The target was large ribosomal subunit protein eL13 from the TACK group of archaea, with this sequence: MSAPVVRSPGQRKFREGRGFSVGELRAAGLTLREAEELGIRVDPRRRTVHSWNVEKLERLKAELAKSRQA

The starting binder was a nanobody of 123 residues: QVQLQESGGGLVQAGGSLRLSCAASGQTSNLLYMGWFRQAPGKEREFVALIDWFDGDTYYADSVQGRFTISRDNAETTVYLQMNSLKPEDTAVYYCAAIVRSPGPGSLSKKYWGQGTQVTVSS

The predicted pose of the binder on its target:
């Protein structure tokens, strides 16, 4: 299970976040229900949508789709 | 089984405005979200804006917040992107995306892409 990568203001390193934002899930083509079913961590307090997190979710979705939906 | 057609791209001076449109057709009854992504040459496709088709809730990338506005016309199944205060770094091919709930047990929602429309912002 991949966790989001976030960057705090003024920081030069990235750290693993607590979960993806709802906007990131939606941009990757996932509903909250689907994220729950897949075991994807969601942080409802995060309001940002980072393209690298959207990309990570898209890749995870594609990997899981191969095993479930073809 | 959703087709997306973008329009409205073109060449514009920095500080100018453009309005993109994307019409969805086909099996749109399970439409969840529509939005825009963009891809500049040599870069990965990046998120721009998204709208929840049911309640109209919107999301924006930080780089466009306050300058771009996403909106929809439910009757025409069309999403718009009003782009104001354009910068050269907004130059990209803009792609419409639609997320549709797939019917059937165990199916995940599907993302469909348009063919893209070029936006070029000159300094």
């Amino acid at each position: 299970m991949s966790a989001p990568v976030v960057r705090s203001p003024g920081q030069r390193k990235f750290r693993e976040g607590r979960g993806f934002s709802v906007g990131e899930l939606r941009a990757a083509g996932l509903t909250l229900r689907e994220a729950e079913e897949l075991g994807i961590r969601v942080d409802p307090r995060r309001r940002t949508v980072h393209s690298w997190n959207v990309e990570k979710l898209e890749r995870l979705k594609a990997e899981l789709a191969k095993s479930r939906q073809a | 089984q959703v087709q997306l057609q973008e329009s409205g791209g073109g060449l514009v001076q920095a500080g100018g405005s453009l309005r993109l449109s994307c019409a969805a057709s086909g099996q749109t009854s399970n439409l969840l979200y529509m939005g825009w992504f963009r891809q500049a040459p040599g870069k990965e496709r990046e998120f721009v804006a998204l709208i929840d088709w049911f309640d109209g809730d919107t999301y924006y990338a930080d780089s466009v917040q306050g300058r771009f506005t996403i909106s929809r016309d439910n009757a025409e199944t069309t999403v718009y992107l009003q782009m104001n205060s354009l910068k050269p770094e907004d130059t990209a091919v803009y792609y419409c995306a639609a997320i549709v709930r797939s019917p059937g047990p165990g199916s995940l929602s599907k993302k469909y892409w348009g063919q893209g429309t070029q936006v070029t912002v000159s300094s």

The site centered on the target's helix from Val22 to Ala28, the loop after it and nearby Glu34, together with a loop around Val49 and the helix starting at Ser51. It mixed small nonpolar residues, such as Ala27 and Val49, with charged ones, such as Arg26, Glu58 and Lys61. The nanobody met it with its three variable loops (CDR1, CDR2 and CDR3) and part of its framework.

Every structure and every shift in binding here came from computation, not experiment. Numbering runs sequentially along each chain, without an antibody scheme. Each candidate was built from and compared with the current lead, initially the starting design.

The first candidate was Leu32→Glu + Leu108→Ile + Ser109→Pro. In CDR1, Leu32 only grazed the target's Thr31. In CDR3, Leu108 rested against the target's Glu34, Leu38 and Lys61, while Ser109 hydrogen-bonded to Glu34 and Lys61. The combination was predicted to be very harmful, and no reliable complex emerged. Proline lacks both serine's hydroxyl and a backbone NH, making it a plausible culprit, though the three changes could not be separated.

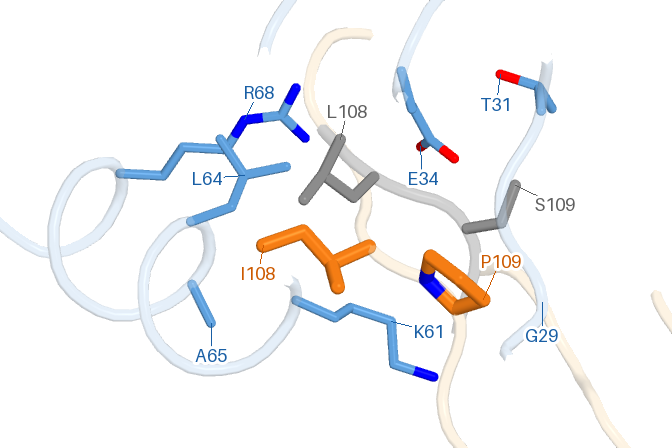
Leu108→Ile + Ser109→Pro near the target's Glu34, Lys61 and Ala65, with old side chains in gray, new ones in orange and target residues in blue. Here and below, any dashes link polar atoms that lie close in one sampled model; a bond that most other predictions lack is treated as absent in the text.

Phe54→Ser altered a CDR2 residue that had no lasting contact with the target. It was predicted to boost binding and became the current lead. The serine made no steady contact either, but the binder's framework Arg45 gained a salt bridge to the target's Glu58. Any link between the two was indirect, and the local contacts did not explain the gain.

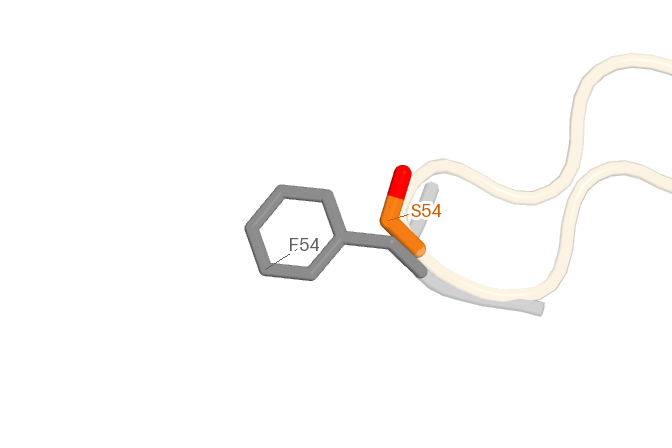
Phe54→Ser, with no target residue close enough to be drawn.

Ile99→Val + Ser107→Gly trimmed two CDR3 side chains. Ile99 lay against the target's Gly29, and Ser107 brushed its Glu34 and Arg68. The pair came out ahead in the prediction, and both changes were carried forward. Val99 still met Gly29, while Gly107 just skimmed Glu34. Smaller residues may have let the loop settle more comfortably, but the contacts offered little explanation, and neither change could be credited alone.

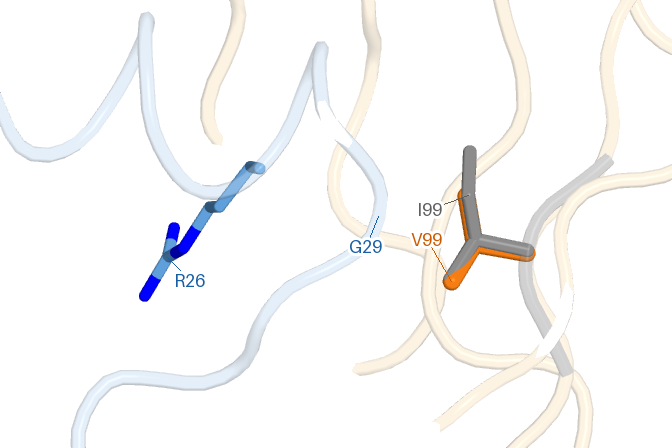
Ile99→Val beside the target's Arg26 and Gly29.

Asp52→Leu replaced the CDR2 residue that formed a salt bridge with the target's Arg26. The predicted effect was strongly negative, with no trustworthy binding pose. Leucine is close to aspartate in shape but entirely nonpolar, so it probably left the arginine's charged tip with a greasy neighbor.

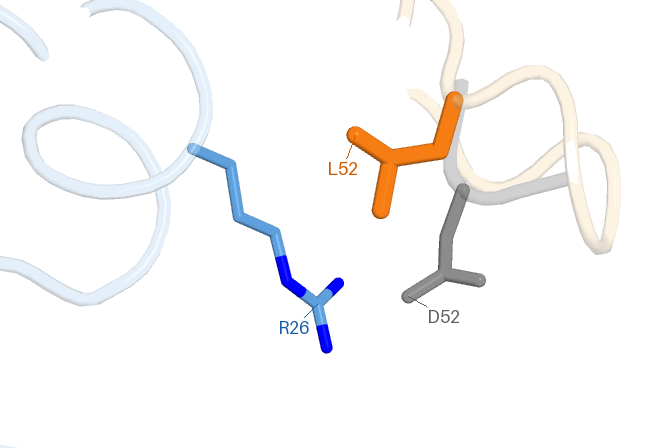
Asp52→Leu next to the target's Arg26.

Leu108→Asp changed a CDR3 side chain that now nestled against the target's Glu34, Lys61 and Ala65. It was expected to hurt badly, and the binder could no longer be placed with confidence. Charged residues such as glutamate and lysine have hydrocarbon stems that a leucine can cover. Aspartate likely gave up that packing while bringing a negative charge close to Glu34.

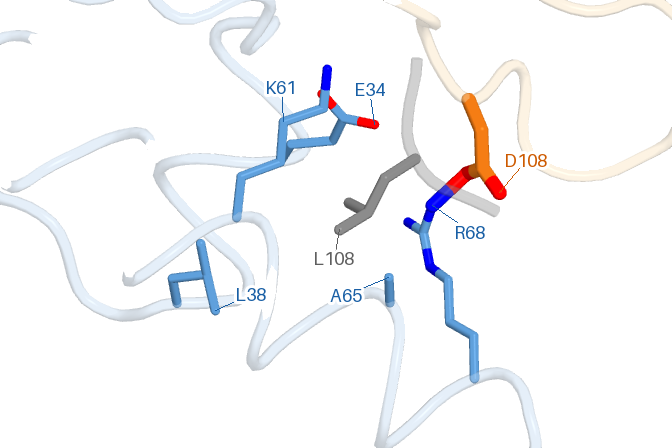
Leu108→Asp among the target's Glu34, Leu38, Lys61, Ala65 and Arg68.

Gly106→Gln + Ser109→Glu involved two hydrogen-bonding positions in CDR3. Gly106 had a backbone bond to the target's Arg68, and Ser109 bonded to Glu34 and Lys61. This candidate fell far behind in the prediction and gave no dependable pose. Glutamate at 109 could have repelled Glu34, and losing the glycine could have restricted the loop's backbone.

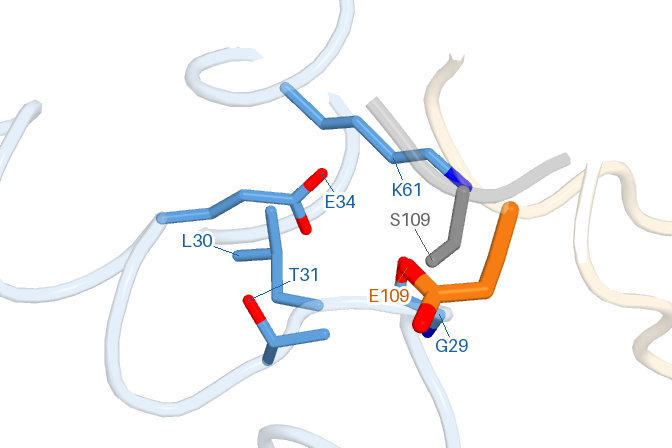
Ser109→Glu near the target's Thr31, Glu34 and Lys61.

Ser109→Asn exchanged the binder's serine, with its bonds to the target's Glu34 and Lys61, for a somewhat larger polar residue. It was predicted to diminish binding sharply. Asn109 kept a hydrogen bond to Glu34, but the backbone bonds to Glu34 and Lys61 disappeared, and the binder's Leu108 lost its packing on Glu34. Polarity alone was apparently not enough: serine's small size seemed to let this stretch of CDR3 sit close to the target.

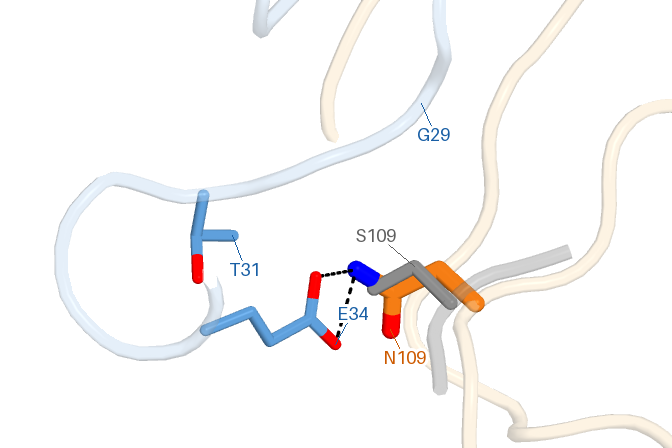
Ser109→Asn beside the target's Gly29, Thr31 and Glu34.

Asp52→Lys + Lys110→Thr reversed the charge of the residue paired with the target's Arg26 and replaced a CDR3 lysine that had no steady contact. The pair was predicted to be harmless but no improvement, so the current lead stood. Lys52 packed against Arg26 despite their like charges, Thr110 stayed out of contact, and the binder's Asp57 took up a salt bridge with Arg26. That substitute partner may have compensated. Unlike leucine, lysine is also flexible and has a water-friendly tip, which might explain the different results at position 52, although the change at 110 clouded the comparison.

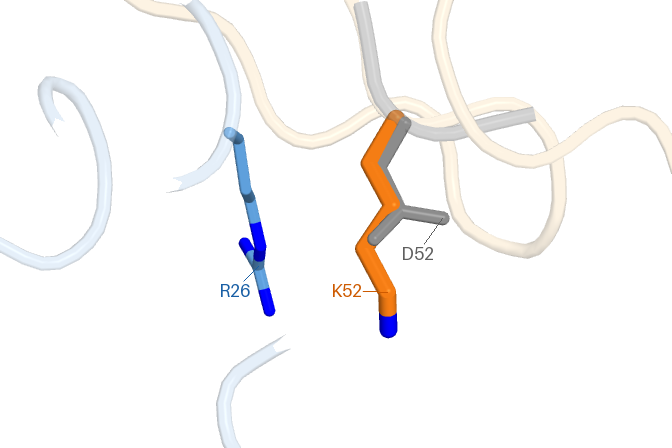
Asp52→Lys next to the target's Arg26.

Asp55→Ser removed a charge from a CDR2 position with no regular target partner. The predicted effect was neutral, and the change was not kept. Ser55 had no partner either, suggesting that this side chain mattered little to the interface.

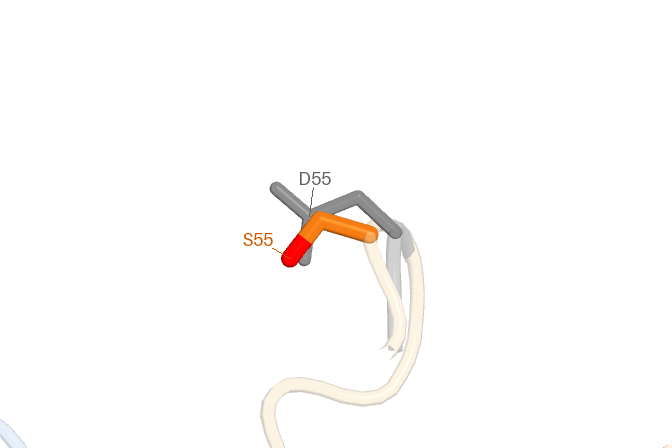
Asp55→Ser, with no target residue near enough to show.

Gly106→Asp + Ser109→Tyr returned to the CDR3 residues bonded to the target's Arg68 and to its Glu34 and Lys61, respectively. Together the changes were expected to hurt severely, and no convincing complex was found. A tyrosine ring was probably too bulky where even asparagine had fitted poorly, though the aspartate may have shared the blame.

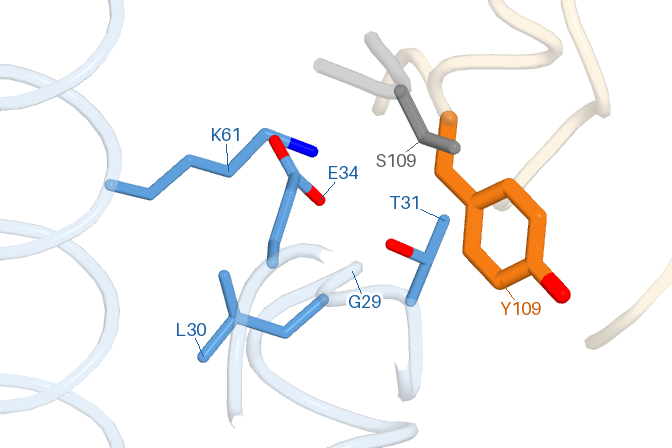
Ser109→Tyr near the target's Gly29, Thr31, Glu34 and Lys61.

Leu108→Gly deleted the side chain that lay on the target's Glu34, Lys61 and Ala65. The predicted effect was large and negative, leaving the pose uncertain. Since glycine adds no charge, this suggested that losing leucine's packing, perhaps along with loosening the loop, was costly in itself.

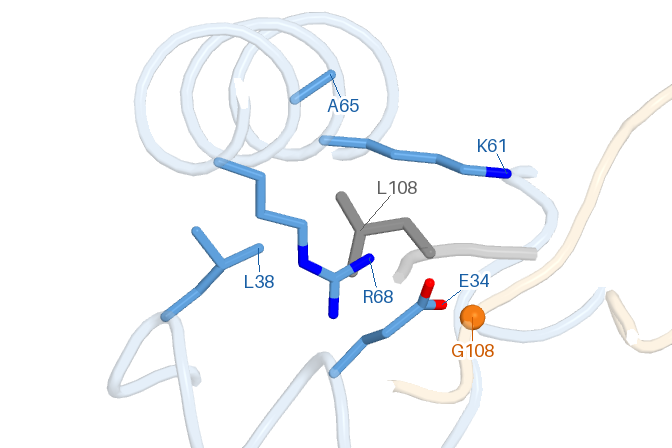
Leu108→Gly among the target's Glu34, Leu38, Lys61, Ala65 and Arg68.

Next came Leu50→Ile + Tyr59→Thr + Lys111→Asn. In CDR2, Leu50 leaned on the target's Arg26, while Tyr59 covered Gly23, Arg26 and Val49 and hydrogen-bonded to Arg26. In CDR3, Lys111 bonded to the backbone of the target's Ala27 and formed a salt bridge with Glu58. The trio was predicted to be highly harmful and yielded no credible pose. Threonine lacks tyrosine's broad ring, and asparagine lacks lysine's reach and charge, so several contacts may have failed at once.

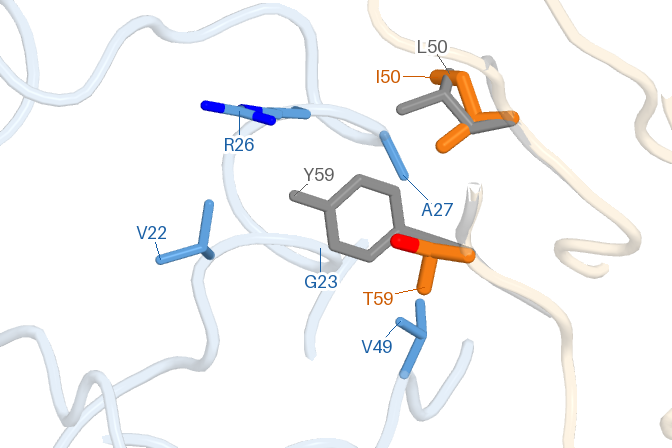
Tyr59→Thr + Leu50→Ile, laid onto the earlier design's pose, near the target's Gly23, Arg26, Ala27 and Val49.

Tyr59→Phe + Val99→Leu + Leu108→Val made three chemically conservative swaps. Tyr59 touched the target's Gly23, Arg26 and Val49, Val99 touched Gly29, and Leu108 touched Glu34, Lys61 and Ala65. The candidate came out far behind in the prediction, without a well-defined complex. Phenylalanine lacks the hydroxyl available to bond with Arg26, leucine adds bulk at 99, and valine shortens the reach at 108. Any of these could have been responsible.

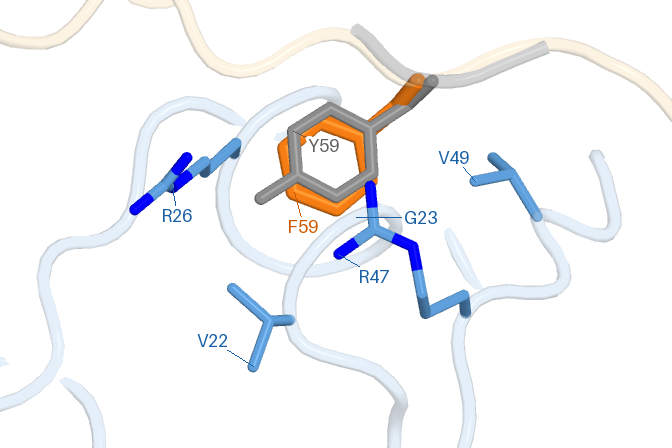
Tyr59→Phe beside the target's Gly23, Arg26, Arg47 and Val49.

Leu50→Arg put a charge on the CDR2 residue that packed against the target's Arg26. It was predicted to diminish binding greatly, and no reliable placement remained. A long, positive side chain probably crowded this spot and repelled the target's own arginine.

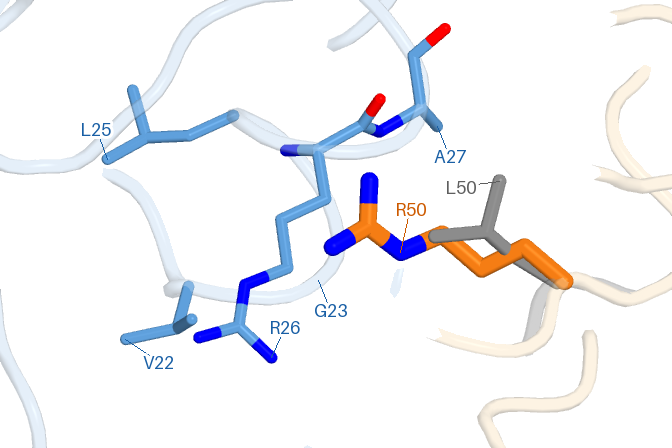
Leu50→Arg, laid onto the earlier design's pose, near the target's Gly23, Arg26 and Ala27.

Val99→Asp + Leu108→Asn + Ser109→Gln altered the CDR3 residues that met the target's Gly29, its Glu34, Lys61 and Ala65, and its Glu34 and Lys61, respectively. The predicted effect was heavily negative, with the binding arrangement unresolved. Two nonpolar contacts turned polar and the serine grew, which fitted the earlier results at 108 and 109 without singling out a cause.

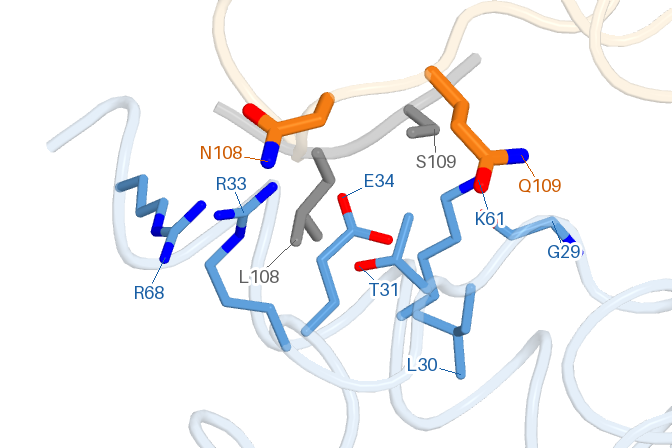
Ser109→Gln + Leu108→Asn near the target's Thr31, Glu34, Lys61 and Arg68.

Gly107→Glu added an acidic side chain at a CDR3 position that only skimmed the target's Glu34. It was predicted to be harmless, with no gain, and was left behind. Glu107 made the same faint contact, so its side chain probably pointed toward solvent, where size and charge mattered less.

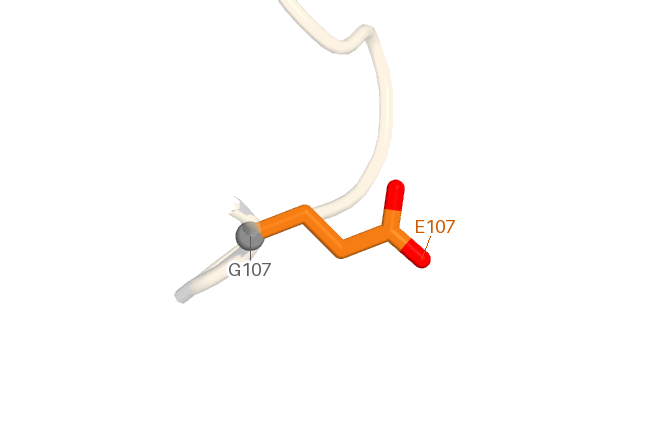
Gly107→Glu, with no target residue within drawing range.

In Tyr33→Asn + Arg101→Ala + Gly104→Val, the CDR1 tyrosine had rested on the target's Arg26, and neither CDR3 residue had a persistent contact. The set was predicted to be helpful and became the current lead. Asn33 still packed on Arg26 and added a hydrogen bond to its backbone, while Ala101 and Val104 stayed clear of the target. The binder's Tyr59 shifted its packing from Arg26 to the target's Arg47, and Leu108 traded Lys61 for Leu64 and Arg68. The new bond was a plausible contributor, but the other two changes may have helped by reshaping CDR3.

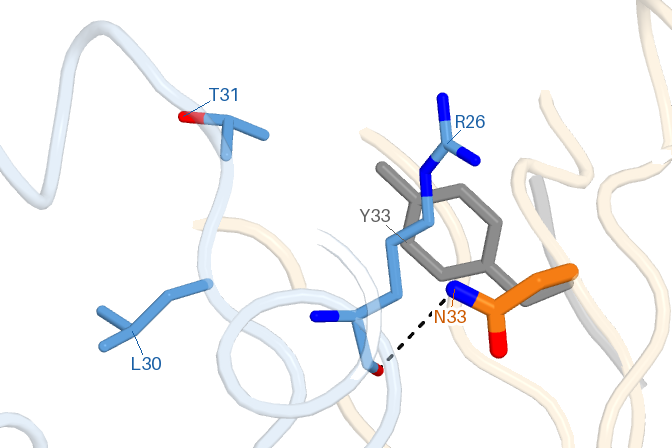
Tyr33→Asn beside the target's Arg26, Leu30 and Thr31.

Leu108→Gly was then tried on this new background, where the leucine contacted the target's Glu34, Leu64, Ala65 and Arg68. It was expected to hurt substantially. Gly108 retained only a glancing contact with Glu34, and the binder's Gly106 lost its backbone bond to Arg68. The leucine thus appeared both to supply packing and to hold the neighboring backbone in place.

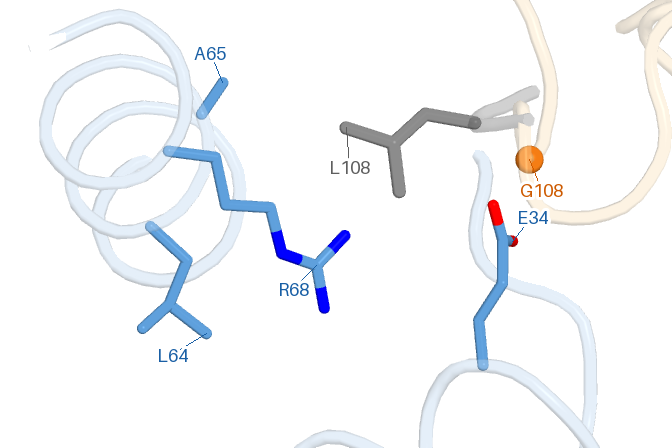
Leu108→Gly among the target's Glu34, Leu64, Ala65 and Arg68.

The best design overall carried Tyr33→Asn + Phe54→Ser + Ile99→Val + Arg101→Ala + Gly104→Val + Ser107→Gly. It came out far ahead of the start in the prediction, with a confidently modelled interface. Its sequence was: QVQLQESGGGLVQAGGSLRLSCAASGQTSNLLNMGWFRQAPGKEREFVALIDWSDGDTYYADSVQGRFTISRDNAETTVYLQMNSLKPEDTAVYYCAAVVASPVPGGLSKKYWGQGTQVTVSS

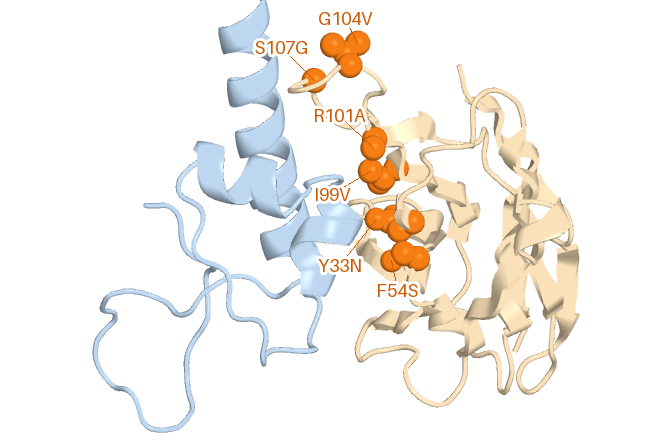
The whole final complex, with the target in pale blue, the binder in pale orange and side chains that differ from the start as orange spheres.

Against this target, the predictions favored a CDR3 anchored by nonpolar leucine at 108, spanning the target's Glu34, Leu64, Ala65 and Arg68, and by small, hydrogen-bonding serine at 109, engaging Gly29, Glu34 and Lys61. Glycine at 106, valine at 99 and a long, positive lysine at 111 supported these anchors, though none was tested alone. Around the target's Arg26, the favored binder offered nonpolar Leu50, acidic Asp52, polar Asn33 and the ring and hydroxyl of Tyr59. Its framework, never varied, covered the target's Ala27 with Phe37 and Phe47 and paired Arg45 with Glu58.

The clearest things to avoid, by these predictions, were glycine or aspartate at 108, a larger residue at 109, arginine at 50 and leucine at 52. Positions 55 and 107 tolerated change, and the predicted gains came from candidates that left the anchors intact and altered residues around them.